Q: Which surface of the target does this nanobody cover? The target is a DUF4272 domain-containing protein from the Telluria group.

Target sequence: MEYLKSQNEEQLRALGVGVNLHLPCIESLEEVEPRSASDVAKQLVALSYMIRIGYDYPIAEAREGLAQLEILDILGSTAKKILESGELTEQQKIDLTWQAEAAQSLAWALGMTELDHTRPCDEDLADRTPFGEGEREFIQAAQLRPMSEIQQQVDLIYRMHWYAVNCRLVGEACVLNESIIRERRRALDWMYGVAEDWDQVPMDT

Starting nanobody: QVQLQESGGGLVQAGGSLRLSCAASGSVSSIYAMTWYRQAPGKQREWVATMLTPRNILYASSVEGRFTLSRDNAKNTVYLQMNSLKPEDTAVYYCNLRRKGDQYWGQGTQVTVSS

Predicted starting complex, target first:
Amino acid sequence: MEYLKSQNEEQLRALGVGVNLHLPCIESLEEVEPRSASDVAKQLVALSYMIRIGYDYPIAEAREGLAQLEILDILGSTAKKILESGELTEQQKIDLTWQAEAAQSLAWALGMTELDHTRPCDEDLADRTPFGEGEREFIQAAQLRPMSEIQQQVDLIYRMHWYAVNCRLVGEACVLNESIIRERRRALDWMYGVAEDWDQVPMDT
Amino acid sequence: QVQLQESGGGLVQAGGSLRLSCAASGSVSSIYAMTWYRQAPGKQREWVATMLTPRNILYASSVEGRFTLSRDNAKNTVYLQMNSLKPEDTAVYYCNLRRKGDQYWGQGTQVTVSS
């Protein structure tokens, strides 16, 4: 774990990202239960529906689609409440549209795209994620990148998140967008098994 | 800054067609979602259609099959082709651009469908 930490700290310096040497190593694989490829694919499909609700897709149709796929259980409690009540706030719409950045991380882990934390998610990500047809086949065929690559990203995004937050707190310009990093960390922490609830907002760093 | 300008509204007889345009000016090369809403007098704003990408377009059930969204990337313009118009389609039509926390509105264009 110390080697992973030190390698990622070197990568951060090369990107112009400040390093906090006091941040510990992340959890080892013995300390976590990572999600399966099937679970990651289910979450990506579910986010594809929830993001569309953020753009006014009818909540009842999204709930029906997710129920038919039998994947409602993959959702966090906030998403479940939105589907049950049939209502959401303007802030919840904004939050749902930001989850495209979490979707980018899930898609990366499934080998579908790249993950560059200095750039926004792919403009065409929605075209590569099934919606309305092909979801079951997508979930069945899902494969993850090696867990060592996912683990490296979990450690990297943890350290990047500290820097983005620190820049905001001290009023410095930042090469990283805090909202992008936060949403990607949500997905990475969830996949690695350090967060059981999708709605856990990483506040520590 | 982004500014949106709708055009193409007017008076048309039932069964007729209109094409609305929404032209975006400013830095919008990374267009996210472009949406049309409509609002009839005394009613709440109604979602009509959203283009997430040129290949991923969502329509309200009330307009599906009659309305078509398209986009000209070179002109930063989205079009709403409205066919088989009904008196119930009478409203001010608003163009909206949403990019995560950013949102921009046009001023609207009146569509009136007479019987």

A: It covers a patch of helices and loops, including target Tyr55 and Trp98 and the acidic Asp56, Glu101, Glu123 and Asp127. All three of the binder's CDR loops take part, along with its framework residues Tyr37 and Trp47. The structures and binding changes here are computed predictions, not observations.

Q: Binder Val28 in CDR1 has no stable contact, while Asn56 in CDR2 hydrogen-bonds to target Arg52 and Asp127 and rests on Ala126. Any binding benefit from p.Val28Ser with p.Asn56Thr?

A: Yes, a predicted benefit, and this becomes the working design. Ser28 has no stable contact either, and Thr56 keeps target Ala126 and Asp127 but loses Arg52. Binder Thr50 gains packing on target Tyr55, while contacts with target Glu123 and Phe131 lapse. None of this clearly explains the gain.

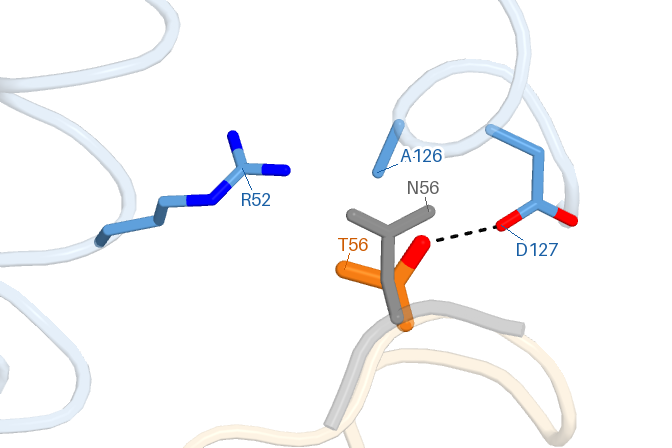
The p.Asn56Thr edit, with the old side chain gray, the new one orange, and target Arg52, Ala126 and Asp127 blue. Only one of the repeated predictions is pictured each time, with dashes for its possible hydrogen bonds; the description keeps to bonds found in a majority of the models.

Q: In CDR3, Arg99 lies against target Pro120, and Gly101 grazes target Ile94 and Trp98. Does the mutant with p.Arg99Phe and p.Gly101Pro gain or lose affinity?

A: It loses predicted affinity. Phe99 finds no lasting partner, and Pro101 only brushes target Ile94. Losing the Pro120 contact or stiffening the loop may be responsible.

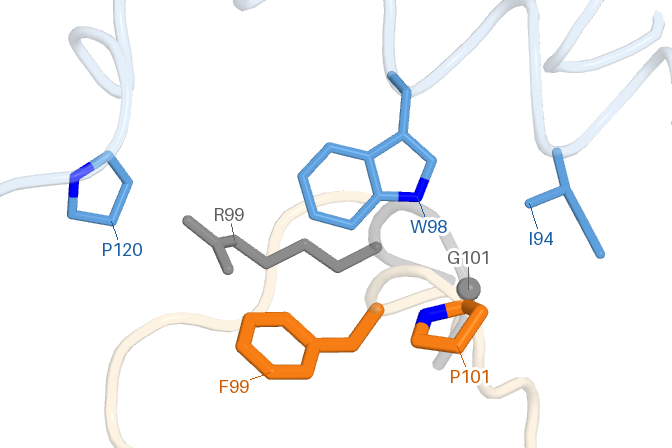
Edits p.Arg99Phe and p.Gly101Pro, with target Ile94, Trp98 and Pro120.

Q: Thr50 in CDR2 packs against target Tyr55 and hydrogen-bonds to its backbone. Is the binder worse than the working design after p.Thr50Ile?

A: Yes, it is predicted to bind far worse, with no reliable placement on the target. Isoleucine is larger and lacks the hydroxyl, so it probably fits this backbone contact poorly.

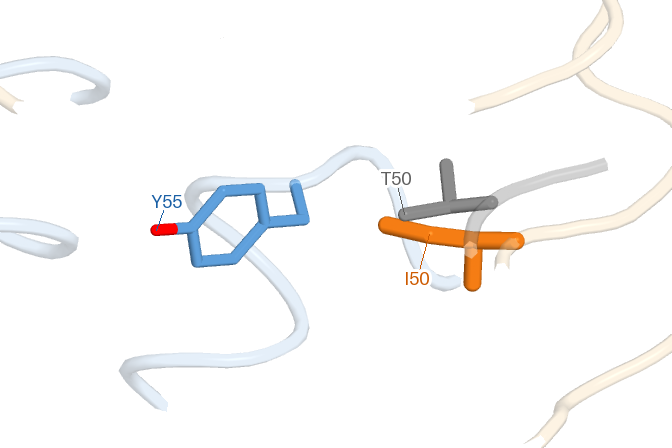
The p.Thr50Ile edit, with target Tyr55.

Q: Leu58 in CDR2 rests on target Arg52 and Tyr57, and Arg98 in CDR3 hydrogen-bonds to the backbone of target Gly54. Would p.Leu58Val with p.Arg98Asn help or hurt?

A: Hurt, badly, in the prediction, and no dependable binding arrangement emerges. Both shorter side chains may fail to reach their partners, but their effects cannot be separated.

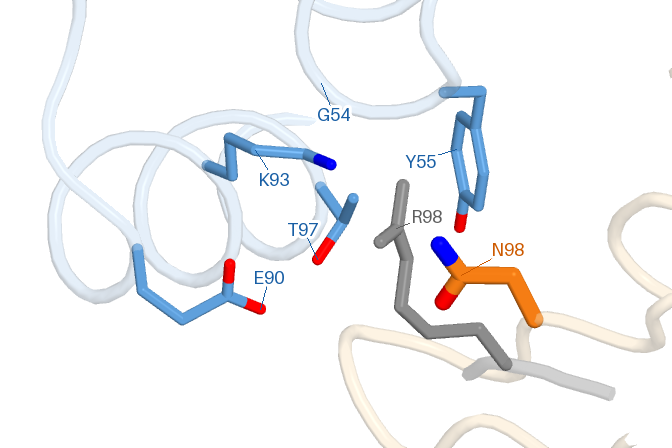
The p.Arg98Asn edit, with target Gly54, Tyr55 and Lys93.

Q: Binder Gly101 only skims target Ile94 and Trp98. Any benefit from p.Gly101Leu?

A: None. It's a large predicted liability. Leu101 does pack against target Trp98, but binder Arg98 loses its bond to target Gly54, and binder Thr50 its packing on target Tyr55. Glycine may permit a loop shape that leucine and proline disturb.

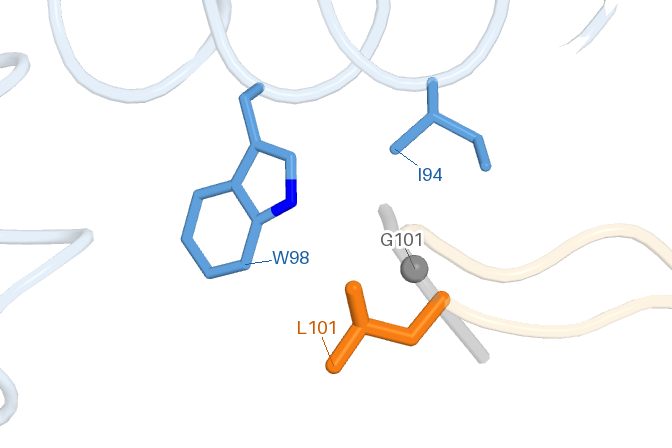
The p.Gly101Leu edit, with target Ile94 and Trp98.

Q: In CDR3, Lys100 lies against target Trp98 and Glu101, forming a salt bridge with the latter, and Gln103 grazes target Glu90. Tell me whether p.Lys100Gln with p.Gln103His gains or loses affinity.

A: It loses a great deal of predicted affinity. Gln100 keeps only target Trp98, and His103 has no stable contact. Glutamine may offer too little to replace lysine's interactions, though the histidine could also contribute.

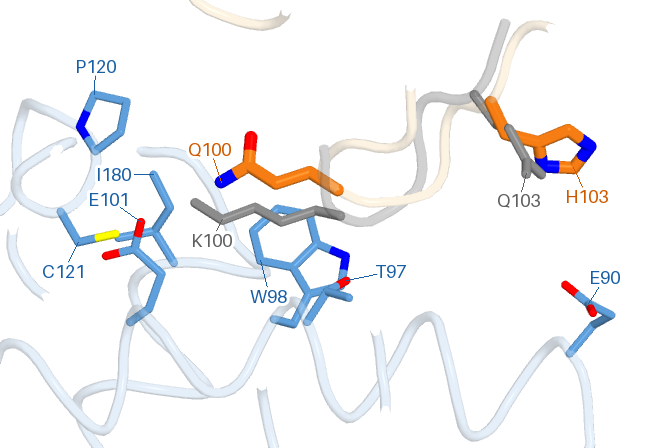
Edits p.Lys100Gln and p.Gln103His, with target Glu90, Trp98 and Glu101.

Q: Binder Leu52 in CDR2 sits against target Arg52 and Tyr55. Is binding worse after p.Leu52Gly?

A: Yes, far worse as modelled, and the binder's position becomes uncertain. Removing the side chain probably takes away nonpolar cover for the tyrosine ring and the arginine's stem.

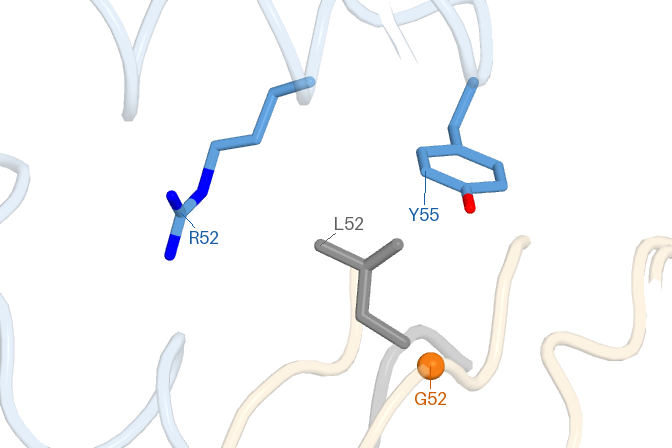
The p.Leu52Gly mutant laid onto the earlier design's pose, with target Arg52 and Tyr55.

Q: Ile31 in CDR1 just reaches target Glu123. Would p.Ile31Asn help or hurt?

A: Neither, really: predicted binding is about the same, so Ile31 stays. Asn31 makes the same glancing contact, which may be why the swap matters little, although binder Thr50 loses its packing on target Tyr55.

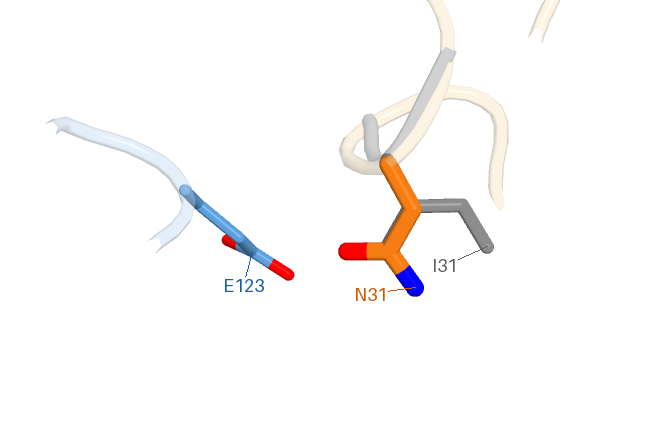
The p.Ile31Asn edit, with target Glu123.

Q: Ala33 in CDR1 nestles against target Tyr55. Any benefit from p.Ala33Phe?

A: None. It's a major predicted liability, leaving no convincing complex. A space that suits a methyl group probably cannot take a phenyl ring.

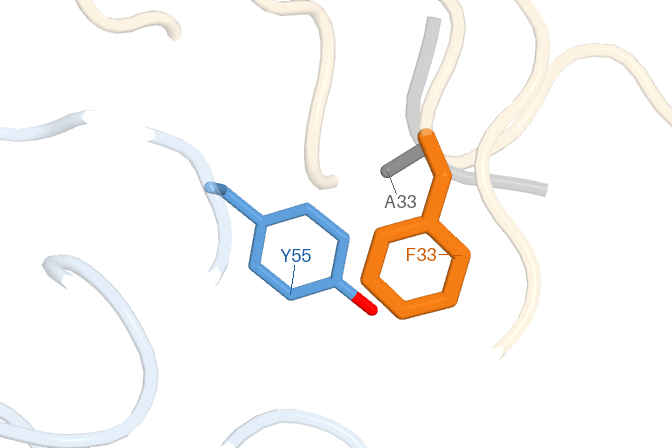
The p.Ala33Phe mutant overlaid on the earlier design's pose, with target Tyr55.

Q: Binder Leu52 touches target Arg52 and Tyr55, and binder Leu58 touches target Arg52 and Tyr57. Does affinity rise or fall with p.Leu52Arg and p.Leu58Phe?

A: Predicted affinity falls sharply, and the mutant cannot be placed reliably. The new arginine may repel target Arg52, or the phenylalanine may crowd its neighbours.

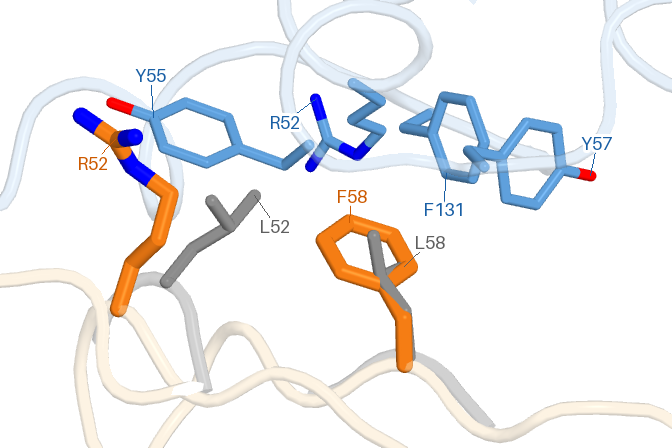
Edits p.Leu52Arg and p.Leu58Phe laid onto the earlier design's pose, with target Arg52, Tyr55, Tyr57 and Phe131.

Q: Binder Lys100 has its packing on target Trp98 and its salt bridge to Glu101. Is the binder worse after p.Lys100Phe?

A: No, it is predicted to bind better, and the edit joins the working design. Phe100 gives up the salt bridge and lies against target Thr97 and Trp98. A broad ring on this helix apparently more than repays the lost charge pair, as glutamine may be unable to do.

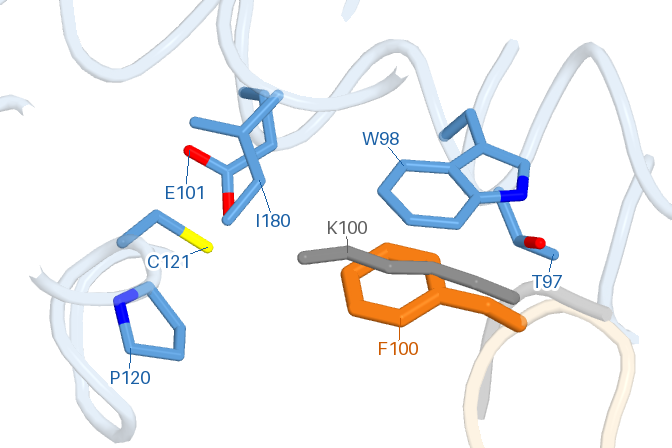
The p.Lys100Phe edit, with target Thr97, Trp98 and Glu101.

Q: Binder Thr56 touches target Ala126 and bonds to Asp127, while binder Phe100 covers target Thr97 and Trp98. Would p.Thr56Asn with p.Phe100Tyr help or hurt?

A: Help, by prediction, and both are carried forward. The restored Asn56 regains its hydrogen bond to target Arg52. Tyr100 keeps the ring's contacts and adds packing and a hydrogen bond with target Glu101. Binder Ile31 and Leu58 also settle against target Glu123 and Phe131, respectively. Either added bond could contribute to the gain.

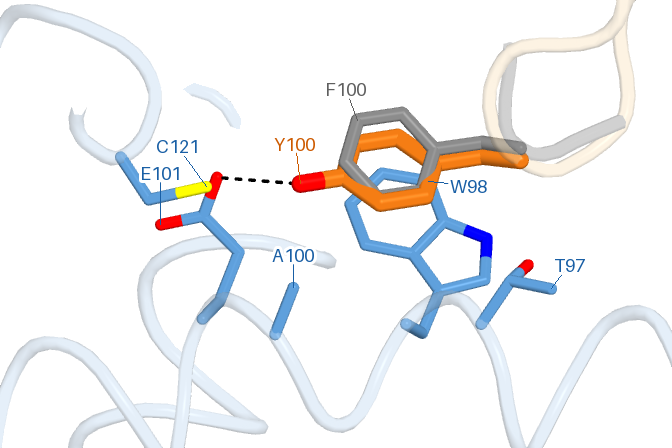
The p.Phe100Tyr edit, with target Thr97, Trp98 and Glu101.

Q: Binder Ala33 meets target Tyr55, and binder Tyr100 spans target Thr97, Trp98 and Glu101. Any benefit from p.Ala33Gly with p.Tyr100Phe?

A: None. The predicted loss is large. Gly33 hardly reaches target Tyr55, and Phe100 rests on target Trp98 and Pro120, without the Glu101 bond. The missing methyl and hydroxyl may both matter.

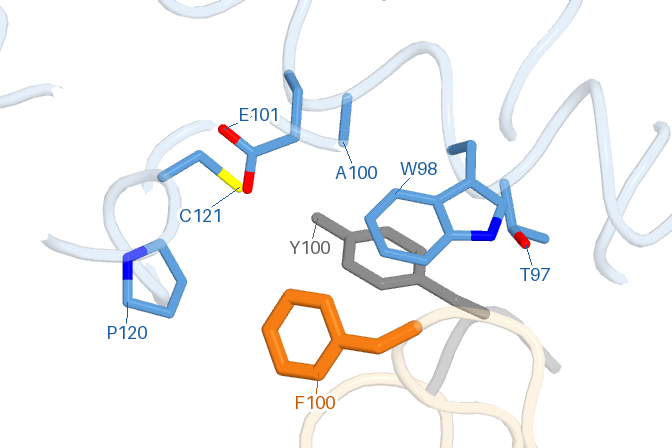
The p.Tyr100Phe edit, with target Trp98, Glu101 and Pro120.

Q: Binder Arg55 in CDR2 leans on target Asp127. Tell me whether the p.Arg55Asn mutant gains or loses affinity.

A: Neither; predicted affinity is about unchanged, and Arg55 stays. Asn55 hydrogen-bonds to the same aspartate, apparently trading one contact for another of similar worth.

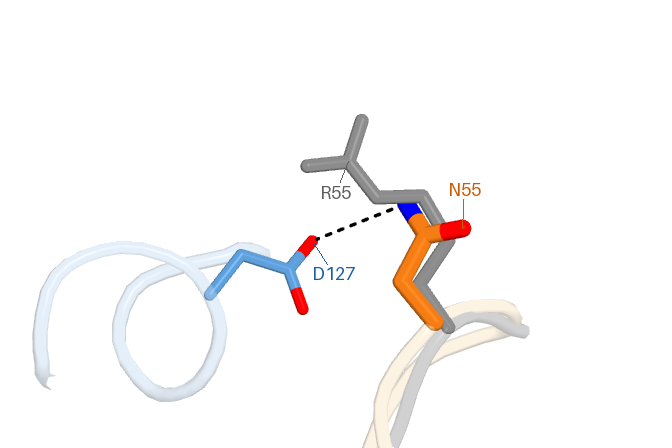
The p.Arg55Asn edit, with target Asp127.

Q: In CDR2, Thr53 and Arg55 both touch target Asp127, and the threonine hydrogen-bonds to it. Is binding worse after p.Thr53Asn with p.Arg55His?

A: Yes, much worse in the prediction, with no trustworthy pose. Since binder position 55 tolerates asparagine, suspicion falls on losing Thr53, but histidine is not cleared.

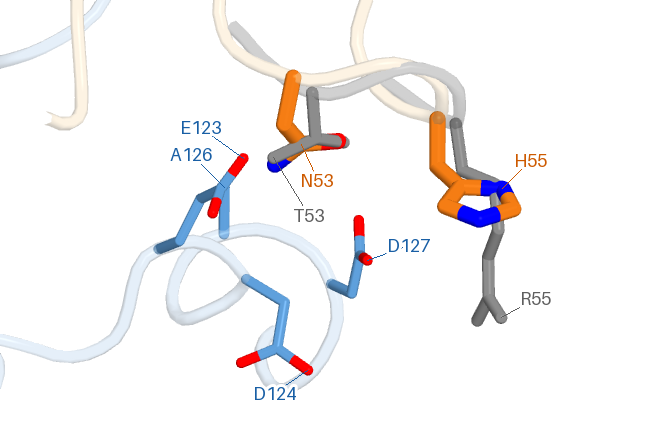
Edits p.Thr53Asn and p.Arg55His, with target Glu123, Asp124, Ala126 and Asp127.

Q: Binder Thr50 hydrogen-bonds to the backbone of target Tyr55. Would p.Thr50Gln help or hurt?

A: It is predicted to hurt greatly. Gln50 still makes that bond, so the contacts don't explain the loss. Together with the isoleucine result, it suggests that threonine's small size matters.

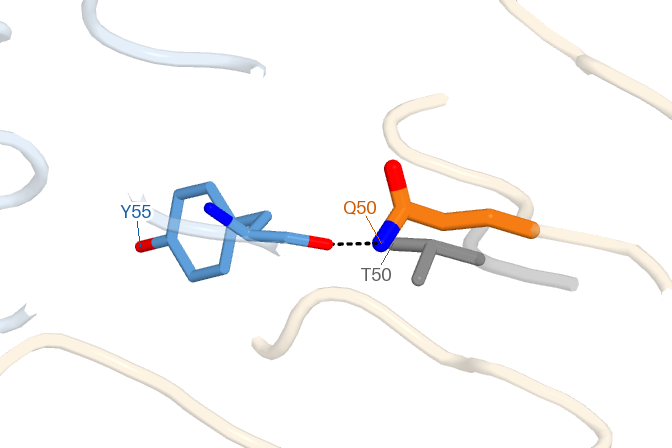
The p.Thr50Gln edit, with target Tyr55.

Q: Binder Ile31 now rests on target Glu123, and binder Thr50 retains that backbone bond. Any benefit from p.Ile31Tyr with p.Thr50Glu?

A: None. It's a severe predicted liability, and no clear binding mode remains. Glutamate may bring unwelcome length and charge beside the target backbone, though the bulky tyrosine could share the blame.

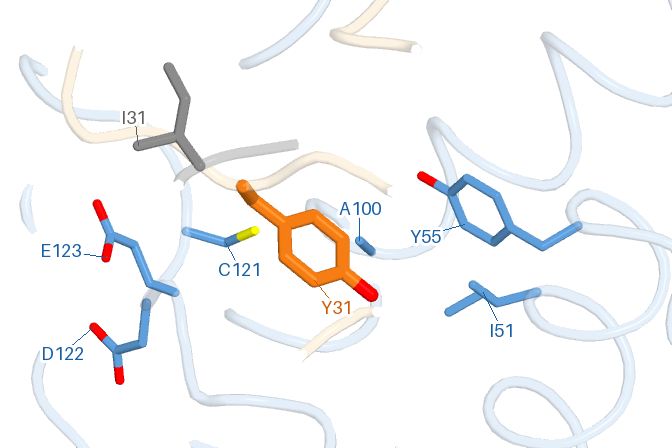
The p.Ile31Tyr edit overlaid on the earlier design's pose, with target Tyr55, Cys121 and Glu123.

Q: Binder Leu52 covers target Arg52 and Tyr55, and binder Tyr100 engages target Thr97, Trp98 and Glu101. Does p.Leu52His with p.Tyr100Asn gain or lose affinity?

A: It loses heavily, as computed, and has no well-defined placement. Both replacements are more polar, which plausibly weakens two packing sites at once.

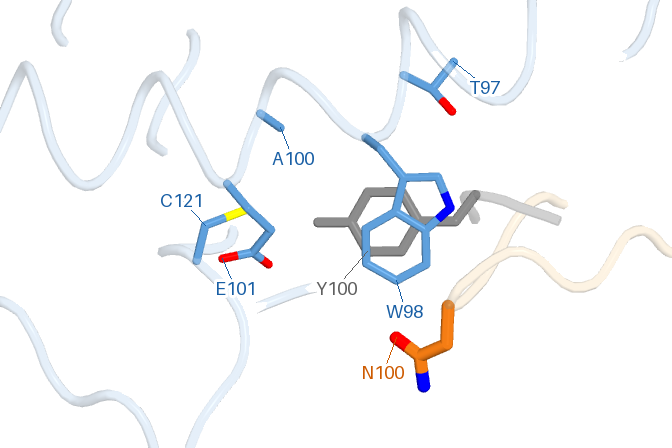
The p.Tyr100Asn edit laid onto the earlier design's pose, with target Thr97, Trp98 and Glu101.

Q: Which design comes out best overall?

A: The one differing from the start by p.Val28Ser and p.Lys100Tyr, with Asn56 restored. It is predicted to bind far better than the starting nanobody, through a confidently modelled interface.

Its sequence: QVQLQESGGGLVQAGGSLRLSCAASGSSSSIYAMTWYRQAPGKQREWVATMLTPRNILYASSVEGRFTLSRDNAKNTVYLQMNSLKPEDTAVYYCNLRRYGDQYWGQGTQVTVSS

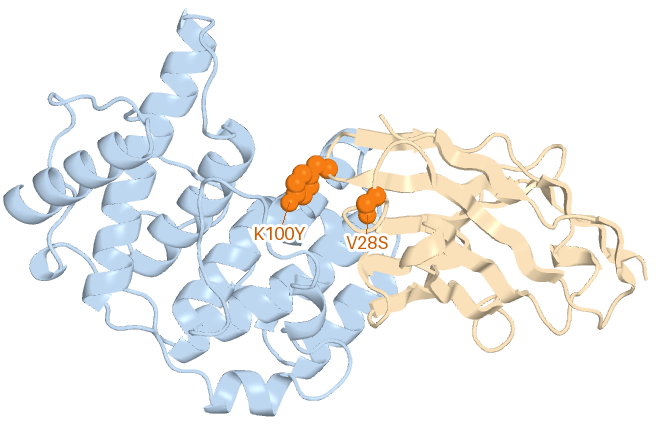
The whole final complex, with the target pale blue, the binder pale orange, and side chains that differ from the start as orange spheres.

Q: So what does this target want from a binder?

A: The predictions favor a close fit around target Tyr55, from the binder's small Ala33, compact hydrogen-bonding Thr50 and nonpolar Leu52. Nearby, binder Leu58 covers target Arg52, Tyr57 and Phe131, while framework Tyr37 and Trp47 hold target Asp56. Short polar side chains, binder Thr53 and Asn56, bond to target Asp127.

In CDR3, they favor Arg98 reaching the target backbone, glycine at 101, and an aromatic ring at 100 against target Thr97 and Trp98. The best design uses tyrosine there, which also bonds to target Glu101. Binder positions 31 and 55 each tolerate asparagine, and Ser28's own contribution is unresolved.

They argue against extra bulk at binder positions 33, 50 and 101, and against stripping away Leu52. Less certainly, because those edits come in pairs, they disfavor replacing Thr53, Leu58 or Arg98, or putting an amide side chain at 100.